Side-chain swaps in a nanobody against a dioxygenase ferredoxin

The target was the ferredoxin component of the naphthalene 1,2-dioxygenase/salicylate 5-hydroxylase systems.

Target sequence: MTQWLDAAAFDEIEDEDVMRFDHGGHTYAIYRVEDNVYASDGLCTHEHVQLSDGLVMGHVIECPKHNGRFDVRDGRPLCAPVCEKLKTYPAKVEGGRILIEV

Starting nanobody, numbered sequentially along the chain: EVQLVESGGGVVQPGRSLRLSCAASGFHVSKRSMHWVRQAPGKGLEWIGNIPTGGNTEYNPSLKSLVTISRDDSTNTLYLQMNSLRAEDTAIYYCAKARARKPYPDFDYSLISSWGKGTLVTVSS

This is the structural model for those sequences.
């Protein structure tokens, strides 16, 4: 069973930016590109590096430690063939709030 | 709207310590990489350090023994503790919200999305 979580106010995140969201012992990353929001697991698929400390460039999130890159829309790695896909979650803006389905 | 307000600046004697505060609103300091930057009179910007969302602070190597950055998530406040102050530490001190943690010593100031107005620290000999 999935549920929609209220992660943050939409105005809290700027265009081409990422923020950390923790819930239920899990960490997530929330991204904004223009007026759209996206969500993924907060840790890069290699050890314990927070993607919320990385750089958003268009629809790309760059991991801060090893410069691994993922598309925020579907989590696909952009450094073939070595990168494991990043798990993503449906996200939307509703009533000025960012919601993610986990 | 993002706002950053520094406080705690003033005139201090050499050798003394000072703690600066940065009160944030419009976002949570724990969710973003937060930075301290200073500018001495007639000089360029100098990156002091940051506290990333992952928690391990990073410092300019030339300052790392003299400064400590911390944050208080319950008050949404960033701090800069400075010890053993010298005349060359006279500067305007800014807190800043950045789009990314800078992994290299050459900080890219274009990554800063919001600056505070700054607080002046004068170390008077």
């Amino acid at each position: 069973m999935t549920q929609w979580l209220d992660a943050a106010a939409f105005d809290e995140i700027e265009d081409e930016d990422v923020m950390r969201f923790d819930h239920g012992g899990h960490t997530y990353a929330i991204y904004r590109v223009e007026d759209n929001v996206y969500a993924s697991d907060g840790l890069c698929t290699h050890e314990h590096v927070q993607l919320s400390d990385g750089l958003v460039m268009g629809h790309v999130i760059e991991c801060p430690k090893h410069n691994g890159r993922f598309d925020v829309r579907d989590g696909r790695p952009l450094c073939a063939p070595v990168c494991e896909k990043l798990k993503t979650y449906p996200a939307k803006v509703e009533g000025g709030r960012i919601l993610i389905e986990v | 709207e993002v706002q950053l307000v520094e406080s705690g600046g003033g005139v201090v004697q050499p050798g003394r310590s000072l703690r600066l505060s940065c009160a944030a609103s419009g976002f949570h300091v724990s969710k973003r990489s937060m930075h301290w930057v200073r500018q001495a009179p007639g000089k360029g910007l100098e990156w002091i350090g940051n506290i990333p969302t992952g928690g391990n602070t990073e410092y300019n190597p030339s300052l790392k023994s003299l400064v400590t950055i911390s944050r208080d998530d319950s008050t949404n406040t960033l701090y800069l503790q400075m010890n053993s102050l010298r005349a060359e530490d006279t500067a305007i001190y800014y807190c800043a919200k950045a789009r990314a943690r800078k992994p290299y010593p050459d900080f890219d100031y274009s990554l800063i999305s919001s600056w505070g107005k700054g607080t002046l620290v004068t170390v008077s000999s």

Nothing here was measured; both the structures and the effects on binding are computed predictions.

1. With T53Q in the nanobody's CDR2, the target was predicted to be held far more weakly. The threonine had packed against target R20 and D53, hydrogen-bonding to both through its backbone and to target S52 and D53 through its hydroxyl. Glutamine gave no reliable model of the complex, perhaps because it was too long for this niche. The starting sequence remained the working design.

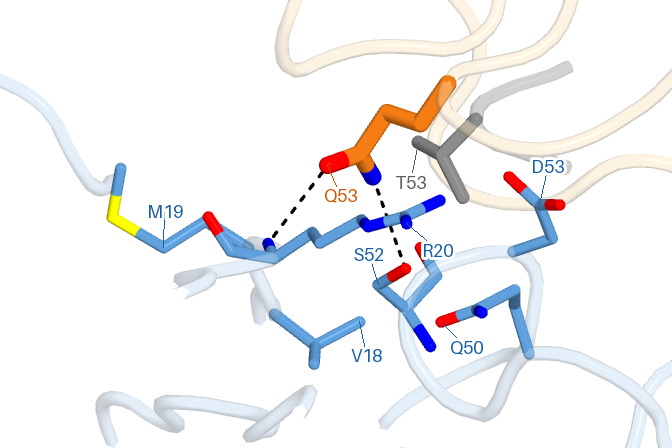
T53Q beside target R20, S52 and D53, with the old side chain in gray, the new one in orange and target residues in blue. Here and below, any dashes link polar atoms that lie close in one sampled model; the discussion ignores those that don't recur across predictions.

2. Predicted binding for the F27N variant, in CDR1, showed a gain over the working design. Both side chains only grazed target E12, and binder H28 lost a hydrogen bond to that glutamate, so the contacts did not explain the gain. The swap was kept.

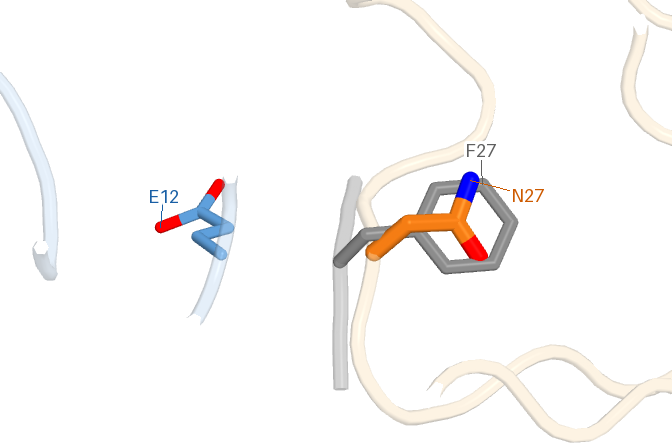
F27N beside target E12.

3. Under P52D, in CDR2, the modelled interface became much weaker. The proline had only brushed target D53, and the variant could not be placed with confidence. A carboxylate there may have repelled that aspartate, or the loop may have needed proline to position binder T53. P52 stayed.

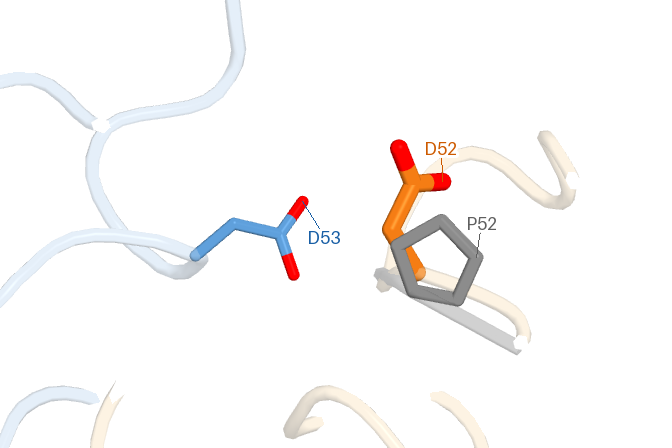
P52D beside target D53.

4. Grafting T53A onto the working design loosened its predicted grip. Alanine preserved the backbone hydrogen bonds and the packing against target R20, but gave up the side-chain hydrogen bonds and packing with target S52 and D53. That suggested the threonine side chain contributed in its own right, and it was retained.

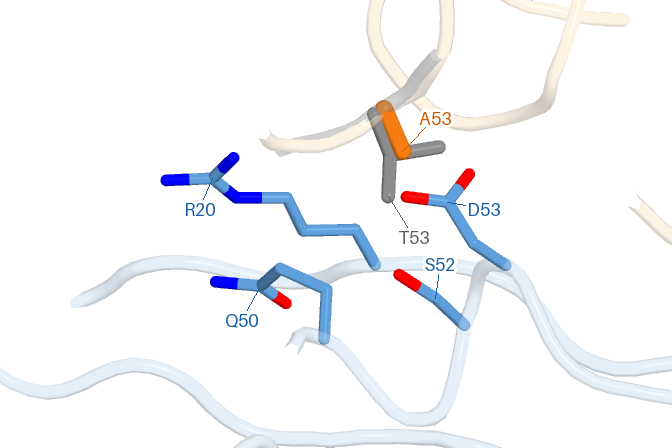
T53A with target R20, Q50, S52 and D53.

5. Once K31R was in CDR1, computed affinity was higher. Lysine had formed a salt bridge with target E12, lain against M19 and paired backbone to backbone with R20. Arginine did all of this, and also hydrogen-bonded to the backbone of target A7 and packed against R20. Its broad guanidinium group probably served more partners than a single amino group could. R31 joined the working design.

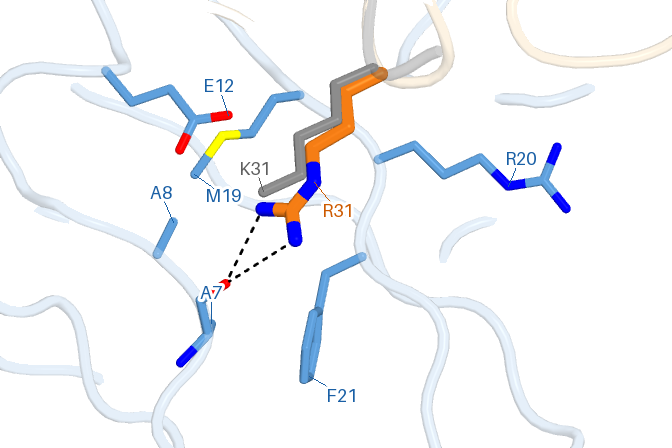
K31R among target A7, E12, M19 and R20.

6. For the G54P variant, in CDR2, predicted affinity declined steeply. The glycine backbone had hydrogen-bonded to target D53, whereas proline yielded no dependable binding geometry. Proline lacks an amide hydrogen and restricts the backbone, and either property could have upset this turn. The swap was dropped.

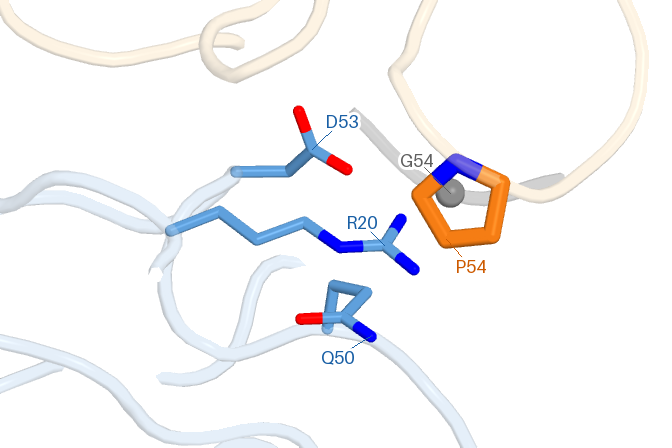
G54P, laid onto the earlier design's pose, with target R20, Q50 and D53.

7. With G54K at the same position, the target was expected to be held far more weakly. Again no trustworthy complex emerged to show what became of the backbone bond to target D53. A long, positive side chain may have been unwelcome near target R20. The working design was unchanged.

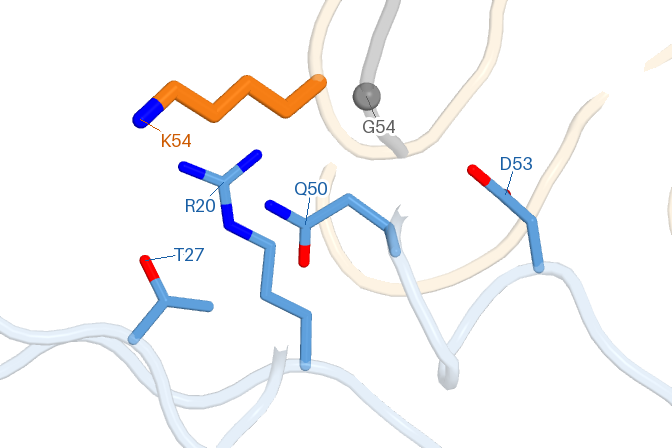
G54K with target R20, T27, Q50 and D53.

8. Computed binding for the R31Q variant showed a large loss relative to the working design. Glutamine still lay against target M19 and kept the backbone pairing with R20, but the salt bridge to E12, the hydrogen bond to A7 and the packing against R20 were gone. Since lysine and arginine had both reached target E12, this CDR1 position appeared to favor length and positive charge. R31 stayed.

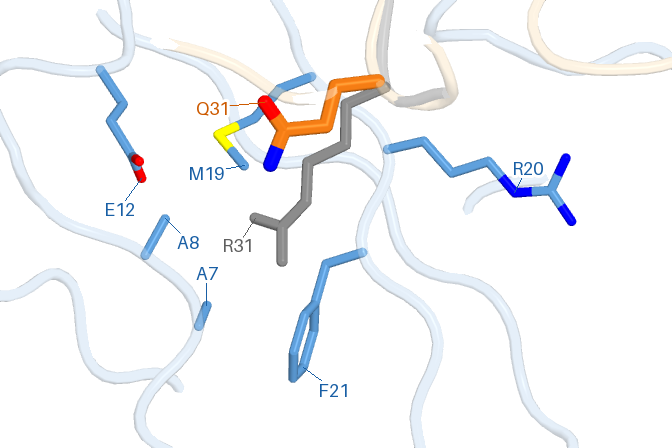
R31Q among target A7, E12, M19 and R20.

9. Under A100T, in CDR3, the predicted interface became stronger. Alanine had rested on target L55, while threonine made only glancing contact with target D53 and G54. Elsewhere, binder H28 gained a backbone hydrogen bond to target E12, and binder R32 gained a bond to the backbone of target G54 while leaving M19. Binder S113 lost its bond to target E14. The benefit may have come from the loops resettling, since threonine's own contacts did not account for it. T100 was carried forward.

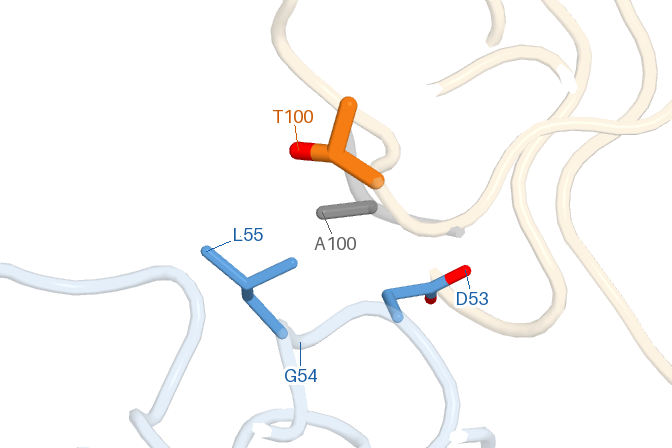
A100T beside target D53, G54 and L55.

10. Putting T53D into the working design greatly loosened its modelled grip. Threonine's network with target R20, S52 and D53 gave way to a complex too uncertain to interpret. Aspartate is similar in size, but it probably could not replace the hydroxyl as a hydrogen-bond donor, and it would have faced the target's own D53. As with glutamine and alanine, the swap was set aside.

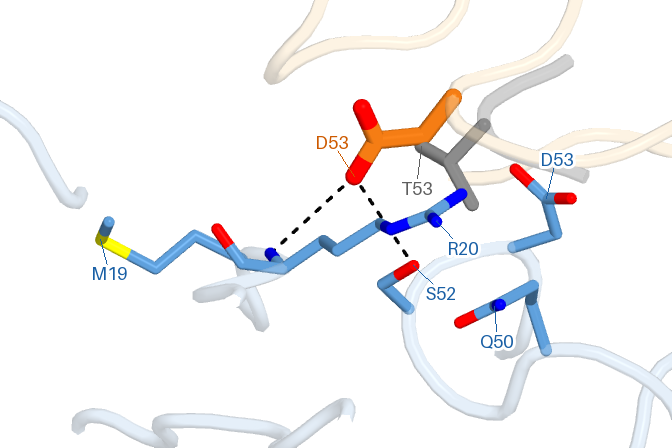
T53D with target M19, R20, Q50, S52 and D53.

11. Once S30Y was in CDR1, expected affinity was lower. Serine had scarcely reached target R20, and the tyrosine packed against it. Binder R31 lost its own packing there, although it gained a bond to the R20 backbone and recovered a salt bridge with target E12. Binder H28 lost a hydrogen bond to E12, and binder R101 came close to the like charge of target K65. The ring may have cost its neighbors more than it contributed, and S30 was retained.

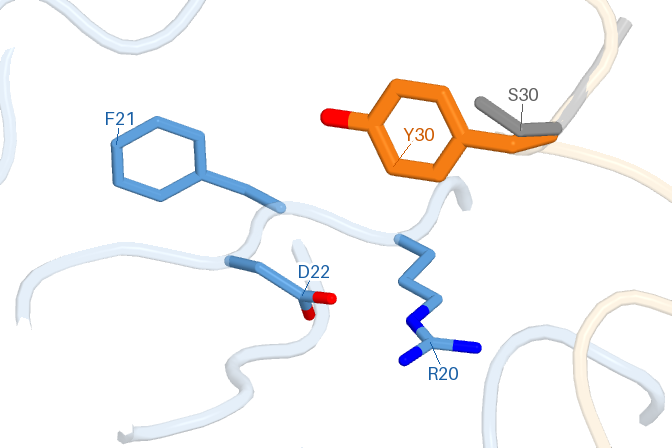
S30Y beside target R20, F21 and D22.

12. For the R99L variant, in CDR3, computed affinity fell sharply. Arginine had made a salt bridge with target E16, hydrogen-bonded to the backbones of E16 and V56, and packed against E16 and L55. Leucine merely skimmed this patch, and binder H28 also lost its bonds to target E12. A salt bridge gained between binder K97 and target E14 apparently could not make up for arginine's reach and polar contacts. R99 stayed.

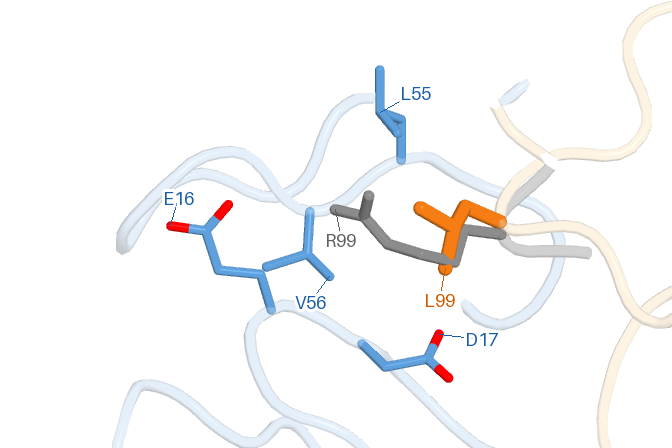
R99L among target E16, D17, L55 and V56.

13. With G54D in CDR2, the target was predicted to be held more tightly. Aspartate kept the backbone hydrogen bond to target D53, despite bringing a like charge close to it, and binder R101 gained a salt bridge with that same target residue. The new bridge may have outweighed the repulsion. Nearby target R20 might also explain why an acid fared better than lysine, although no direct contact with it appeared. D54 entered the working design.

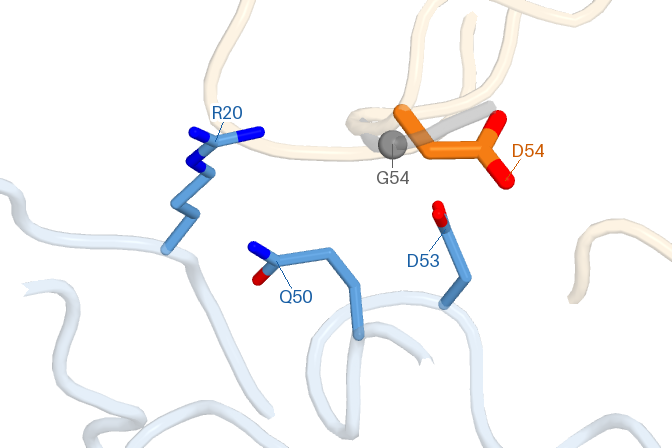
G54D with target R20, Q50 and D53.

14. Predicted binding for the R101N variant, in CDR3, showed a heavy loss against the working design. Arginine had packed against target D53 and P64 and formed the salt bridge with D53. Asparagine left the binding mode unresolved, plausibly because a short, neutral side chain could neither span that gap nor offset the neighboring acids. R101 was retained.

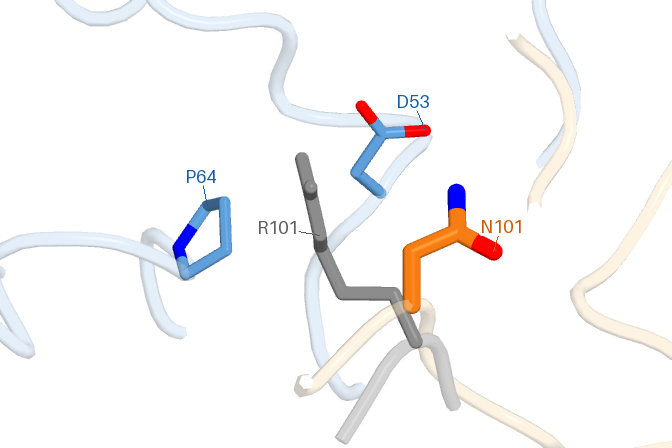
R101N beside target D53 and P64.

15. Under S113F, toward the end of CDR3, the computed interface became weaker. Serine had sat against target E14, and phenylalanine extended that contact to D17. However, binder R99 lost its packing against target D17, and binder N27 lost its packing against target E12. The ring may have displaced a better partner on this acidic stretch. The swap was dropped.

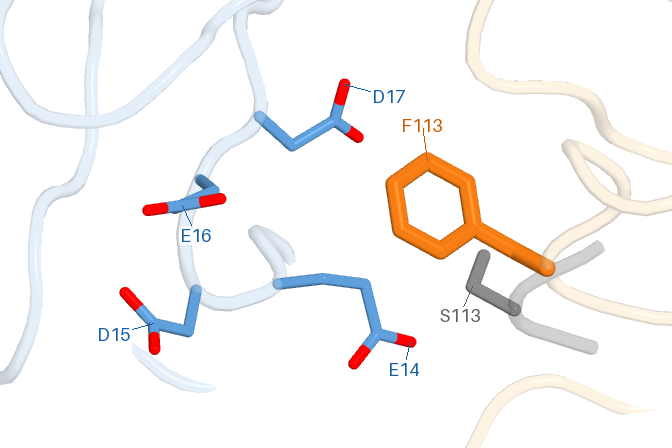
S113F along target E14, D15, E16 and D17.

16. Grafting R32H onto the working design, in CDR1, loosened its predicted grip. Arginine had formed a salt bridge with target D17, packed against V18 and hydrogen-bonded to the target backbone at V18, S52 and G54. Histidine instead bonded to target E12 and lay against E12 and M19. Binder T100 and R101 gained bonds to the backbone of target D53, and T100 settled against target L55, while binder K97 lost its bond to the E12 backbone. The new contacts seemed a poor exchange for arginine's network, and R32 stayed.

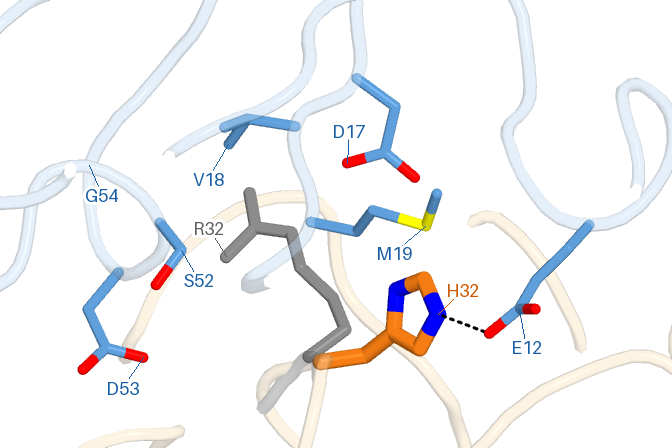
R32H among target E12, D17, V18, M19, S52 and G54.

The best design combined F27N, K31R, G54D and A100T. It was predicted to bind far better than the start, and its interface was modelled with confidence.

Final sequence: EVQLVESGGGVVQPGRSLRLSCAASGNHVSRRSMHWVRQAPGKGLEWIGNIPTDGNTEYNPSLKSLVTISRDDSTNTLYLQMNSLRAEDTAIYYCAKARTRKPYPDFDYSLISSWGKGTLVTVSS

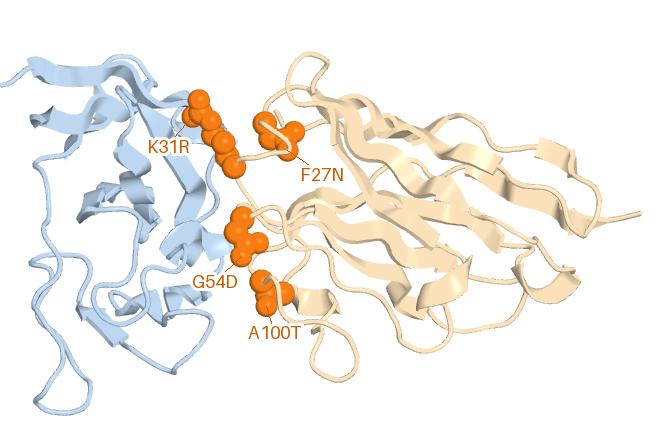
The whole final complex, with the target in pale blue, the nanobody in pale orange and the side chains that differ from the start as orange spheres.

Against this largely acidic site, the predictions favored arginine at binder positions 31, 32, 99 and 101, probably because it can reach carboxylates and backbone carbonyls while packing along the surface. In the final model, R31 engaged target A7, M19 and R20, R32 paired with target D17, and R101 paired with target D53. R99 only packed against target D17 by then, so the preference for arginine was firmer than any single modelled contact.

In CDR2, the predictions favored proline at 52, the small hydroxyl-bearing threonine at 53, and aspartate at 54 with its backbone bond to target D53 intact. They also preferred the modest polar side chains N27 and T100, for less evident reasons. They argued against replacing the arginines with shorter residues, putting aspartate at 52 or 53, lengthening or trimming T53, placing proline or lysine at 54, and adding aromatic bulk at 30 or 113, where extra packing came with the loss of neighboring contacts.